Student: What surface of the target, holo-ACP synthase from Nostocales, does this nanobody cover?

The target sequence is: MFKHEITIVVNSHIQQLIEPTNKKWENQYLTANEWRMSELSGNYIQYIAGRFAAKKAARKILGIKSCSPSHWLDIEILRLSTGQPIVLLSGKCQQIAVDMGLKNWLVSISHVQTYAVASAIAHTGYGTC

The starting nanobody is: QVQLVESGGGSVQAGGSLRLSCVASGDISNVIEMGWFRQAPGKEREGVAALLLKTGSTYYADSVKGRFTVSLDNAKNTVYLQMNSLKPEDTALYYCAASNIGSFGDLYEGDYEYWGQGTQVTVSA

Folding the sequences together gives this model.
Amino acid sequence: MFKHEITIVVNSHIQQLIEPTNKKWENQYLTANEWRMSELSGNYIQYIAGRFAAKKAARKILGIKSCSPSHWLDIEILRLSTGQPIVLLSGKCQQIAVDMGLKNWLVSISHVQTYAVASAIAHTGYGTC
Amino acid sequence: QVQLVESGGGSVQAGGSLRLSCVASGDISNVIEMGWFRQAPGKEREGVAALLLKTGSTYYADSVKGRFTVSLDNAKNTVYLQMNSLKPEDTALYYCAASNIGSFGDLYEGDYEYWGQGTQVTVSA
């Protein structure tokens, strides 16, 4: 089985949400690791938009139809030392992926001037049954 | 903590108009987007329209563009859905929804935390 989702996030919408006076939003949707990496980025609006787009794509693949902060925090978008983005699941999102038989995740993130675009792919491996 | 109450549903002939209202109350200070969804019998719930409260930006499903208009009355914390040129395929239970994170035009129900109970719209041929 093979599931694919593409999402687009407008950079200016992220900038409006993360204005200094709206700190509550930040802690509900990105993990501490993701925030720490955003502070090291030269263009942190693009970084945050890319992570948000990737998390939205993963949530759509998992069929998540309820809006719980834990469902956002259970999906972590990190980078390997090579710079390649990866998806790490925990908690309820990991349980959902296991129940669906989704074992392998690929993610890519691209930026243009006004948008971040993420593509996520999840698929099953061959079973031995 | 956020309560949404829809009104304005009913029966109308094809080509007619209805206006739905959604009054938001409770702890609404963190709501950034309100939207309308619908579910026809035997179908999945689908996004219809949404409005970003801070910018006034609006988004529509392709099936309703040019016929439906979403708008906001900030003073009354009320979002409206004006439905014109109604067709039998618009028959559905219509829900108001609110989001603290926004879908930003995605119209994905998974981005909405709060939901009303729905108001029925029936369009006769």
């Amino acid at each position: 089985m093979f599931k694919h989702e593409i999402t687009i996030v407008v950079n200016s919408h992220i900038q409006q949400l993360i204005e200094p006076t709206n700190k509550k939003w930040e802690n509900q949707y990105l993990t501490a690791n993701e925030w720490r990496m955003s502070e090291l980025s030269g263009n942190y609006i693009q970084y945050i938009a890319g992570r948000f787009a990737a998390k939205k794509a993963a949530r759509k693949i998992l069929g998540i139809k309820s809006c719980s902060p834990s469902h956002w925090l259970d999906i972590e978008i990190l980078r390997l030392s090579t710079g390649q983005p990866i998806v790490l699941l925990s908690g309820k999102c990991q349980q959902i992926a296991v129940d669906m038989g989704l074992k392998n995740w690929l993610v890519s993130i691209s930026h243009v001037q006004t948008y971040a675009v993420a593509s996520a792919i999840a698929h099953t491996g061959y079973g031995t049954c | 903590q956020v309560q949404l109450v829809e009104s304005g549903g009913g029966s109308v002939q094809a080509g007619g108009s209805l206006r739905l209202s959604c009054v938001a109350s409770g702890d609404i200070s963190n709501v950034i987007e309100m939207g309308w969804f619908r579910q026809a019998p035997g179908k999945e719930r689908e996004g219809v329209a949404a409005l970003l409260l801070k910018t006034g930006s609006t988004y529509y499903a392709d099936s309703v563009k040019g016929r439906f208009t979403v708008s906001l009355d900030n003073a009354k914390n009320t979002v409206y859905l004006q439905m014109n040129s109604l067709k039998p395929e618009d028959t559905a239970l219509y829900y108001c929804a609110a989001s603290n994170i926004g879908s930003f035009g995605d119209l994905y129900e998974g981005d909405y935390e709060y939901w009303g109970q729905g108001t029925q719209v029936t369009v006769s041929a």

Tutor: A largely helical patch where hydrophobic side chains lie beside lysines and an arginine, bordered by a loop. The nanobody meets it mainly through CDR3. All structures and changes in binding here are predictions rather than measurements. Numbering is sequential along each chain, not an antibody scheme.

Student: What do I28T and N30D do together in CDR1?

Tutor: The mutant ranks higher and becomes the reference, the design that later mutations build on. Binder D30 forms a salt bridge with target K24, where asparagine had no lasting partner; position 28 has none before or after. Binder F104 also gains target V9 and I14. Neither mutation can be credited alone.

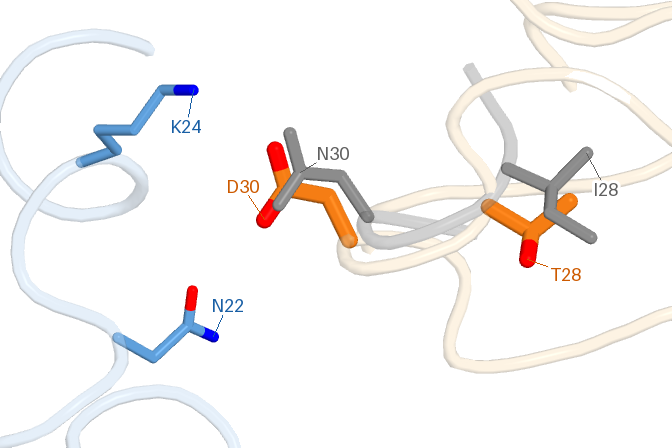
N30D and I28T with target N22 and K24; old side chains are gray, new ones orange and target residues blue. Here and below, any dashes link polar atoms that lie close in one sampled model; the text follows the consensus of the predictions, so the two can differ.

Student: And K54N in CDR2 with G110L in CDR3?

Tutor: That pair comes out far behind in the prediction. In the reference, binder K54 pairs with target E19, and the G110 backbone hydrogen-bonds to target R59. The mutant cannot be placed reliably. Leucine may not fit where glycine does, but either mutation could be responsible.

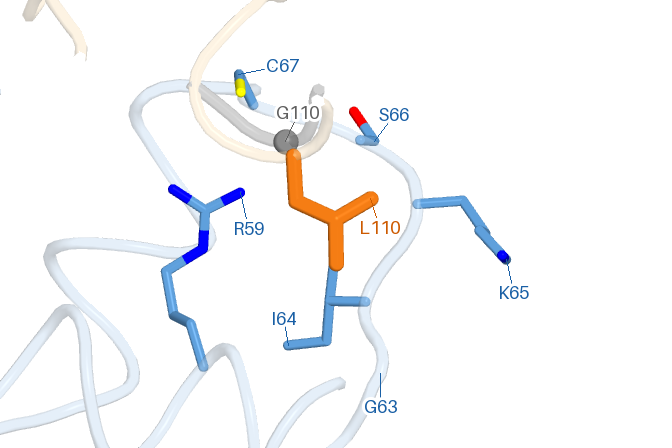
G110L with target R59 and G63 through C67.

Student: What about I32Y in CDR1?

Tutor: It comes out ahead and is the new reference. Isoleucine rested against target L17; tyrosine keeps that contact, reaches target H13 and hydrogen-bonds to Q16. Covering more of this helix plausibly outweighs the salt bridges lost to target E19 and R59.

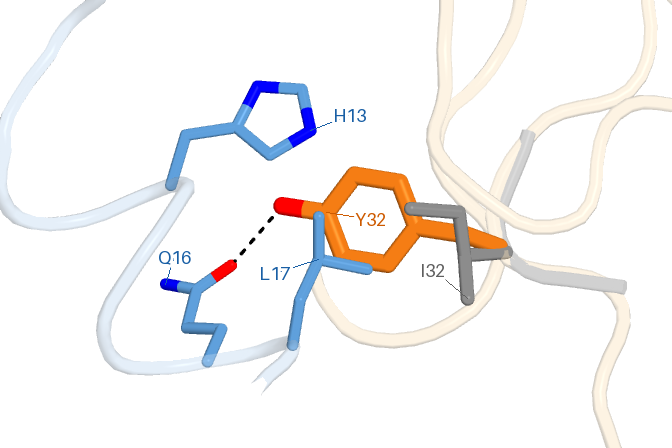
I32Y with target H13, Q16 and L17.

Student: How does I101M in CDR3 fare?

Tutor: It ranks far lower. Isoleucine nestles among target L17, W25, Y29 and W72, its backbone bonded to H13. Methionine trades all that for target F52, suggesting that a flexible, unbranched chain fills this hydrophobic site poorly.

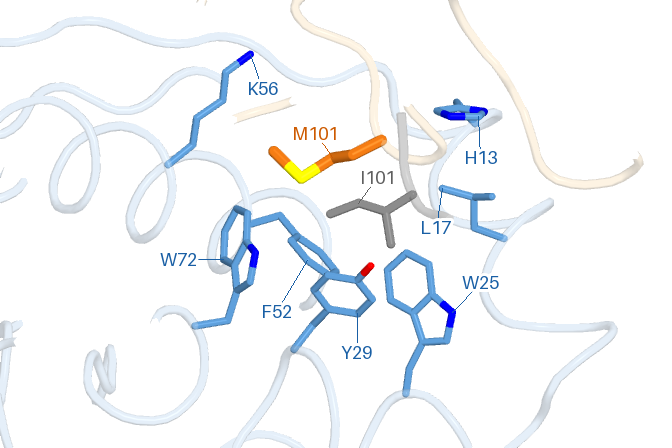
I101M with target H13, L17, W25, Y29, F52 and W72.

Student: And E113S, further along CDR3?

Tutor: This mutant falls behind the reference. Serine still touches target C67 but loses glutamate's hydrogen bond to target Y29, probably for lack of reach. Binder I101 also slips off target L17.

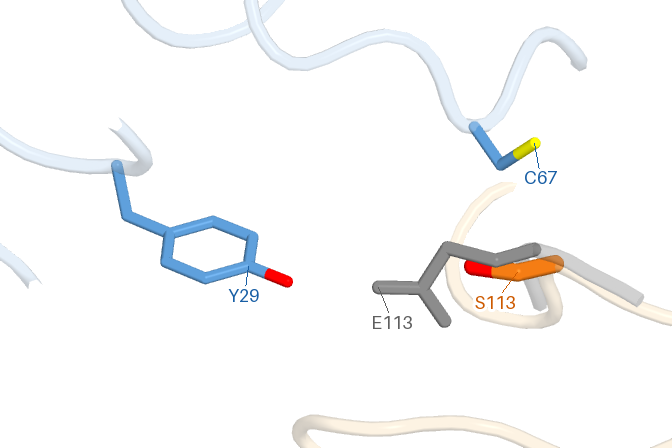
E113S with target Y29 and C67.

Student: What happens with I101F?

Tutor: The prediction puts it far behind. The ring adds contact with target H13, I14 and F52 while giving up W72, and binder F104 loses target V9 and I14. The bulkier residue may be competing with its own neighbor for space.

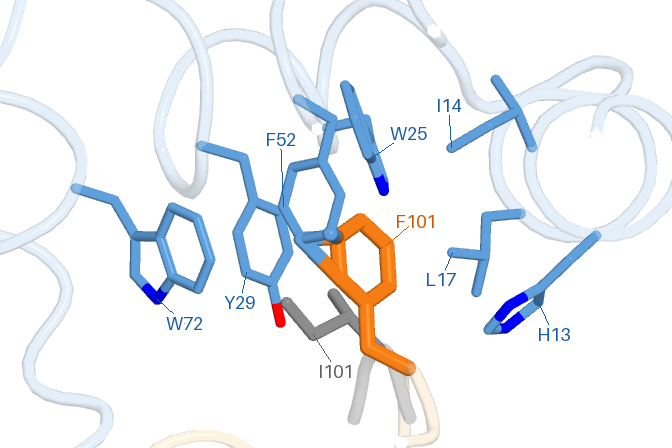
I101F with target H13, I14, L17, W25, Y29, F52 and W72.

Student: How about Y108N in CDR3?

Tutor: It ranks much lower. Tyrosine lies along target K56 and K60 and hydrogen-bonds to the I64 backbone, whereas asparagine only grazes K60 and I64. Lysines have long hydrocarbon stems, which a broad ring probably covers better than a small amide.

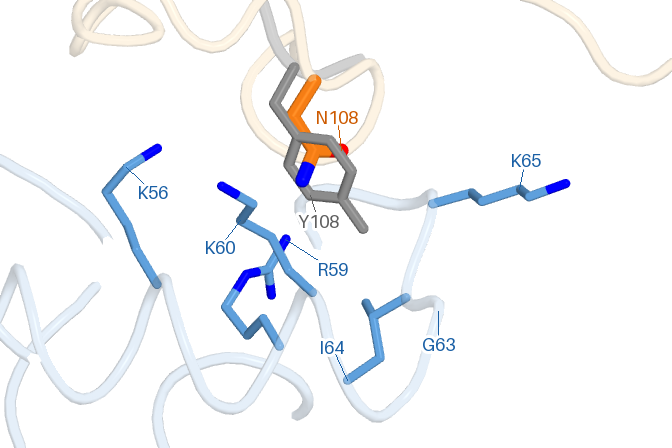
Y108N with target K56, K60 and I64.

Student: Suppose Y32R comes with K54T?

Tutor: Together they rank lower. Arginine keeps target L17 but loses tyrosine's contacts with H13 and Q16. Binder position 54 only skims the target either way, so the lost ring is the likelier cause, though the pair cannot establish that.

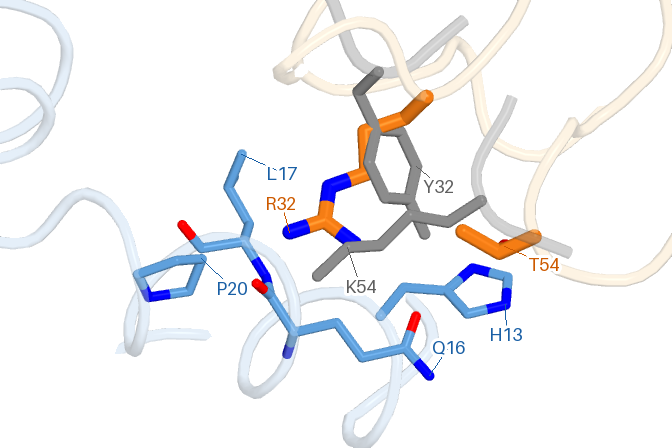
Y32R and K54T with target H13, Q16, L17 and P20.

Student: And Y32K with F104Y in CDR3?

Tutor: They come out far behind. Lysine holds none of tyrosine's contacts. Binder F104 sat against target V9, H13, I14 and F52, but Y104 retains only H13. A hydroxyl may be unwelcome in that greasy site, although both mutations could contribute.

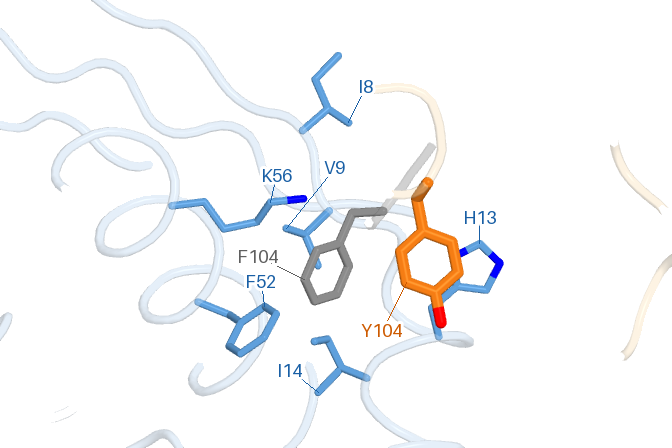
F104Y with target V9, H13, I14 and F52.

Student: What about Y32F with E113N?

Tutor: The mutant ranks about level, so the reference stays. Phenylalanine covers target H13, Q16 and L17 without tyrosine's hydrogen bond, hinting that the ring matters more than the hydroxyl. Binder N113 bonds to the target C67 backbone instead of Y29. The two effects could also offset each other.

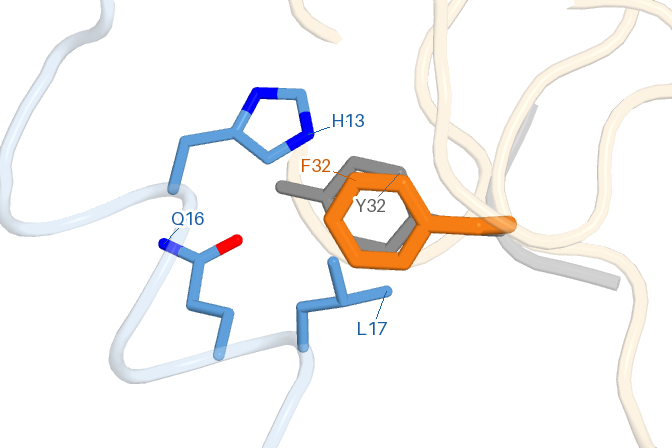
Y32F with target H13, Q16 and L17.

Student: What does D111I do in CDR3?

Tutor: It drops far behind. Aspartate lies against target K56 and forms a salt bridge with it; with isoleucine, no dependable binding arrangement emerges. That lysine probably needs an oppositely charged partner here.

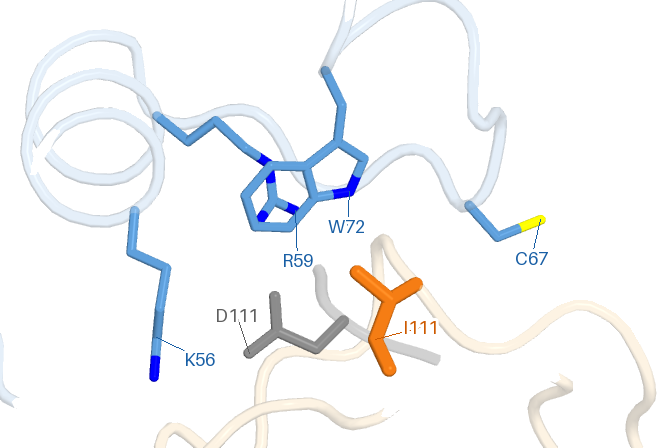
D111I with target K56, R59, C67 and W72.

Student: And D30P?

Tutor: The ranking hardly moves, and the reference is kept. Proline gives up the salt bridge to target K24, while binder D111 regains one with target R59. The K24 pairing seems dispensable, perhaps because water screens it.

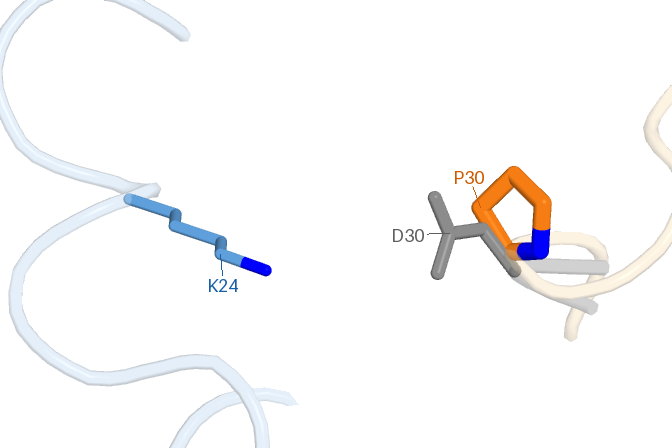
D30P with target K24.

Student: How do D30N and G110R fare together?

Tutor: They rank far lower. Binder D30 paired with target K24 and the G110 backbone with target R59, but the mutant has no trustworthy placement. Since position 30 tolerates proline and began as asparagine, suspicion falls on arginine, which brings bulk and positive charge near target R59.

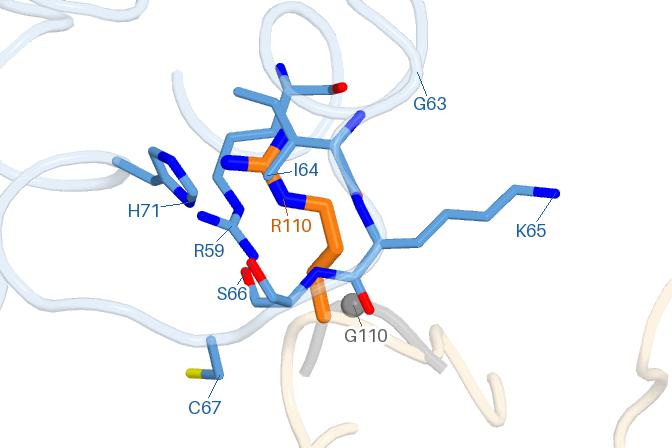
G110R, laid onto the reference's pose, with target R59, G63 through C67, and H71.

Student: What about S103R in CDR3?

Tutor: It comes out a long way behind. The backbone hydrogen bond to target K56 survives, but those from binder I101 to target H13 and binder E113 to target Y29 disappear. The larger side chain may shift the loop.

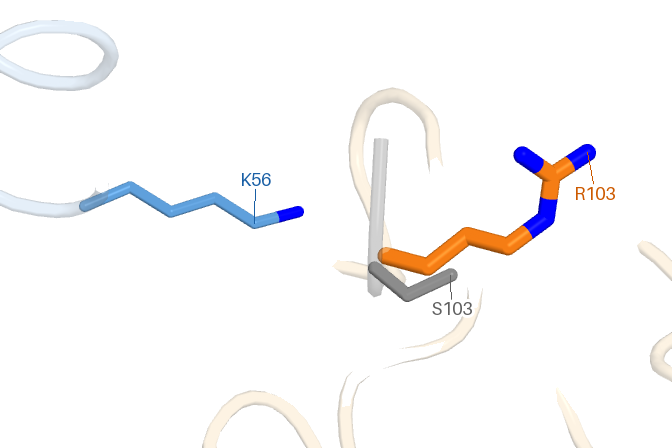
S103R with target K56.

Student: And the opposite charge, S103D?

Tutor: That ranks far lower too. Aspartate merely brushes target K56, losing serine's backbone bond, and binder Y32 and I101 both leave target L17. With both charges disfavored, this position probably suits something small and neutral.

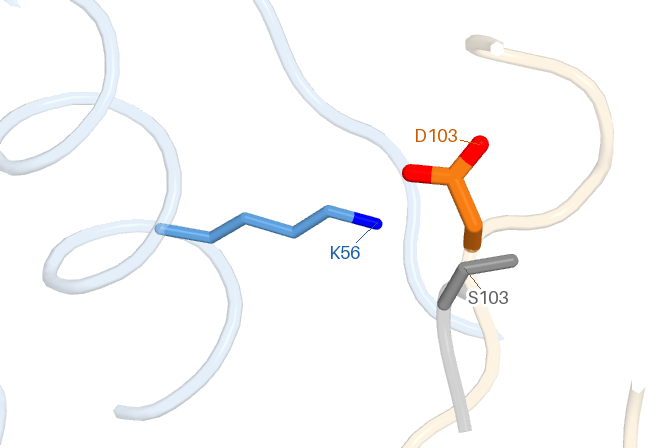
S103D with target K56.

Student: What does F104P do?

Tutor: The mutant lands far behind. Proline keeps target H13 but loses V9, I14 and F52, and binder S103 loses its bond to target K56. Removing the aromatic ring and constraining the backbone could both be costly.

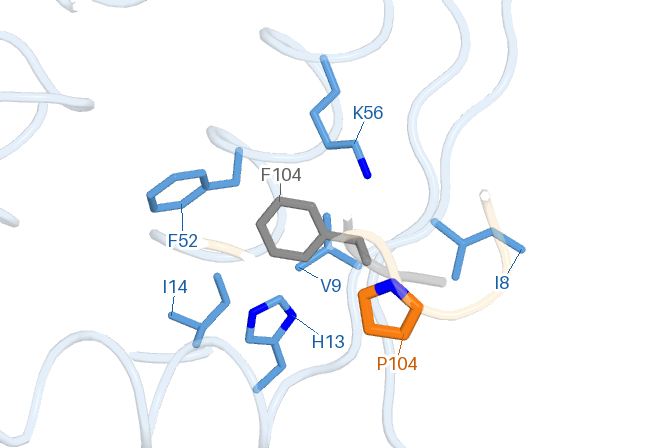
F104P with target V9, H13, I14, F52 and K56.

Student: How about D30Y?

Tutor: It roughly ties with the reference and is not carried forward. Tyrosine leans on target T21 and K24 in place of the salt bridge, again suggesting a permissive position.

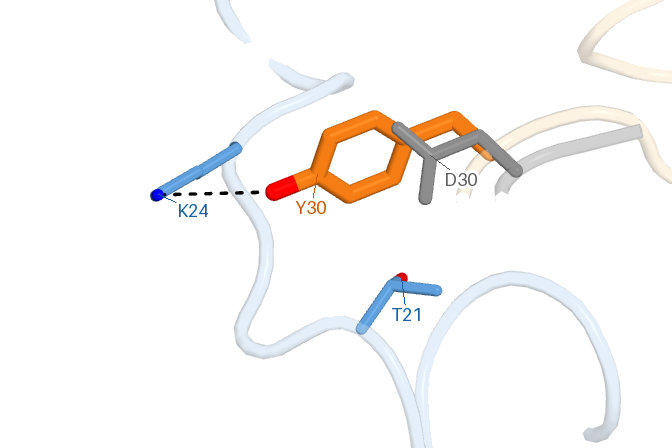
D30Y with target T21 and K24.

Student: And F104L?

Tutor: It ranks far below the reference. Leucine makes only glancing contact with target V10 and H13, where phenylalanine spanned V9, H13, I14 and F52. Being hydrophobic is apparently not enough without the ring's reach and shape.

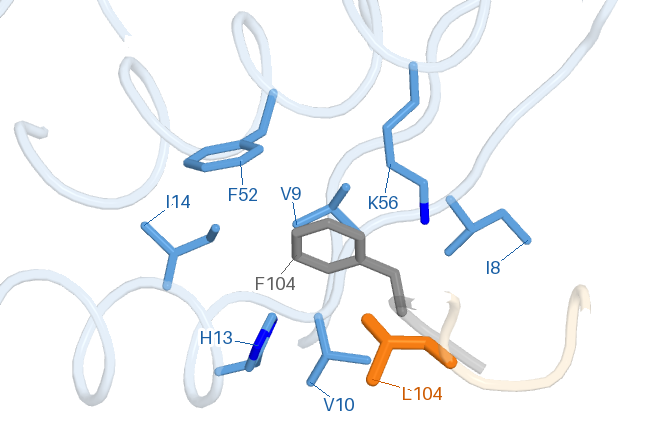
F104L with target V9, V10, H13, I14 and F52.

Student: Which design ranks highest overall?

Tutor: The one carrying I28T, N30D and I32Y. It comes out far ahead of the start, and its predicted interface is moderately confident.

Its sequence is: QVQLVESGGGSVQAGGSLRLSCVASGDTSDVYEMGWFRQAPGKEREGVAALLLKTGSTYYADSVKGRFTVSLDNAKNTVYLQMNSLKPEDTALYYCAASNIGSFGDLYEGDYEYWGQGTQVTVSA

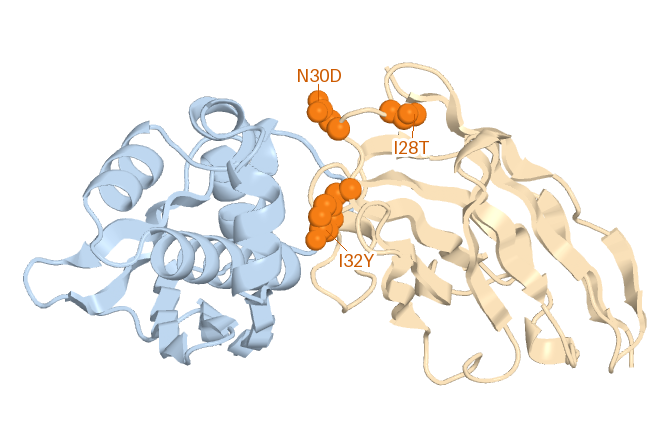
The final complex, with the target pale blue, the binder pale orange, and the I28T, N30D and I32Y side chains as orange spheres.

Student: So what does this target want from a binder?

Tutor: The predictions favor a closely fitted hydrophobic center in CDR3: branched I101 against target L17, W25, Y29 and W72, and the plain ring of F104 against target V9, H13, I14 and F52. In CDR1, they favor an aromatic residue at 32 over target H13, Q16 and L17.

Around target K56 and K60, they favor the binder's aromatic Y108 and acidic D111. Binder D106 also pairs with those lysines, though no mutant tests it. Binder position 113 seems to prefer a polar side chain that reaches a hydrogen-bond partner, while 30 accepts varied chemistry.

For predicted binding, avoid reshaping 101 or 104, even with other hydrophobic residues, shrinking 108, making 111 hydrophobic or putting a charge at 103. Bulk at 110 and positive charge at 32 also look unfavorable, though that evidence comes only from paired mutations.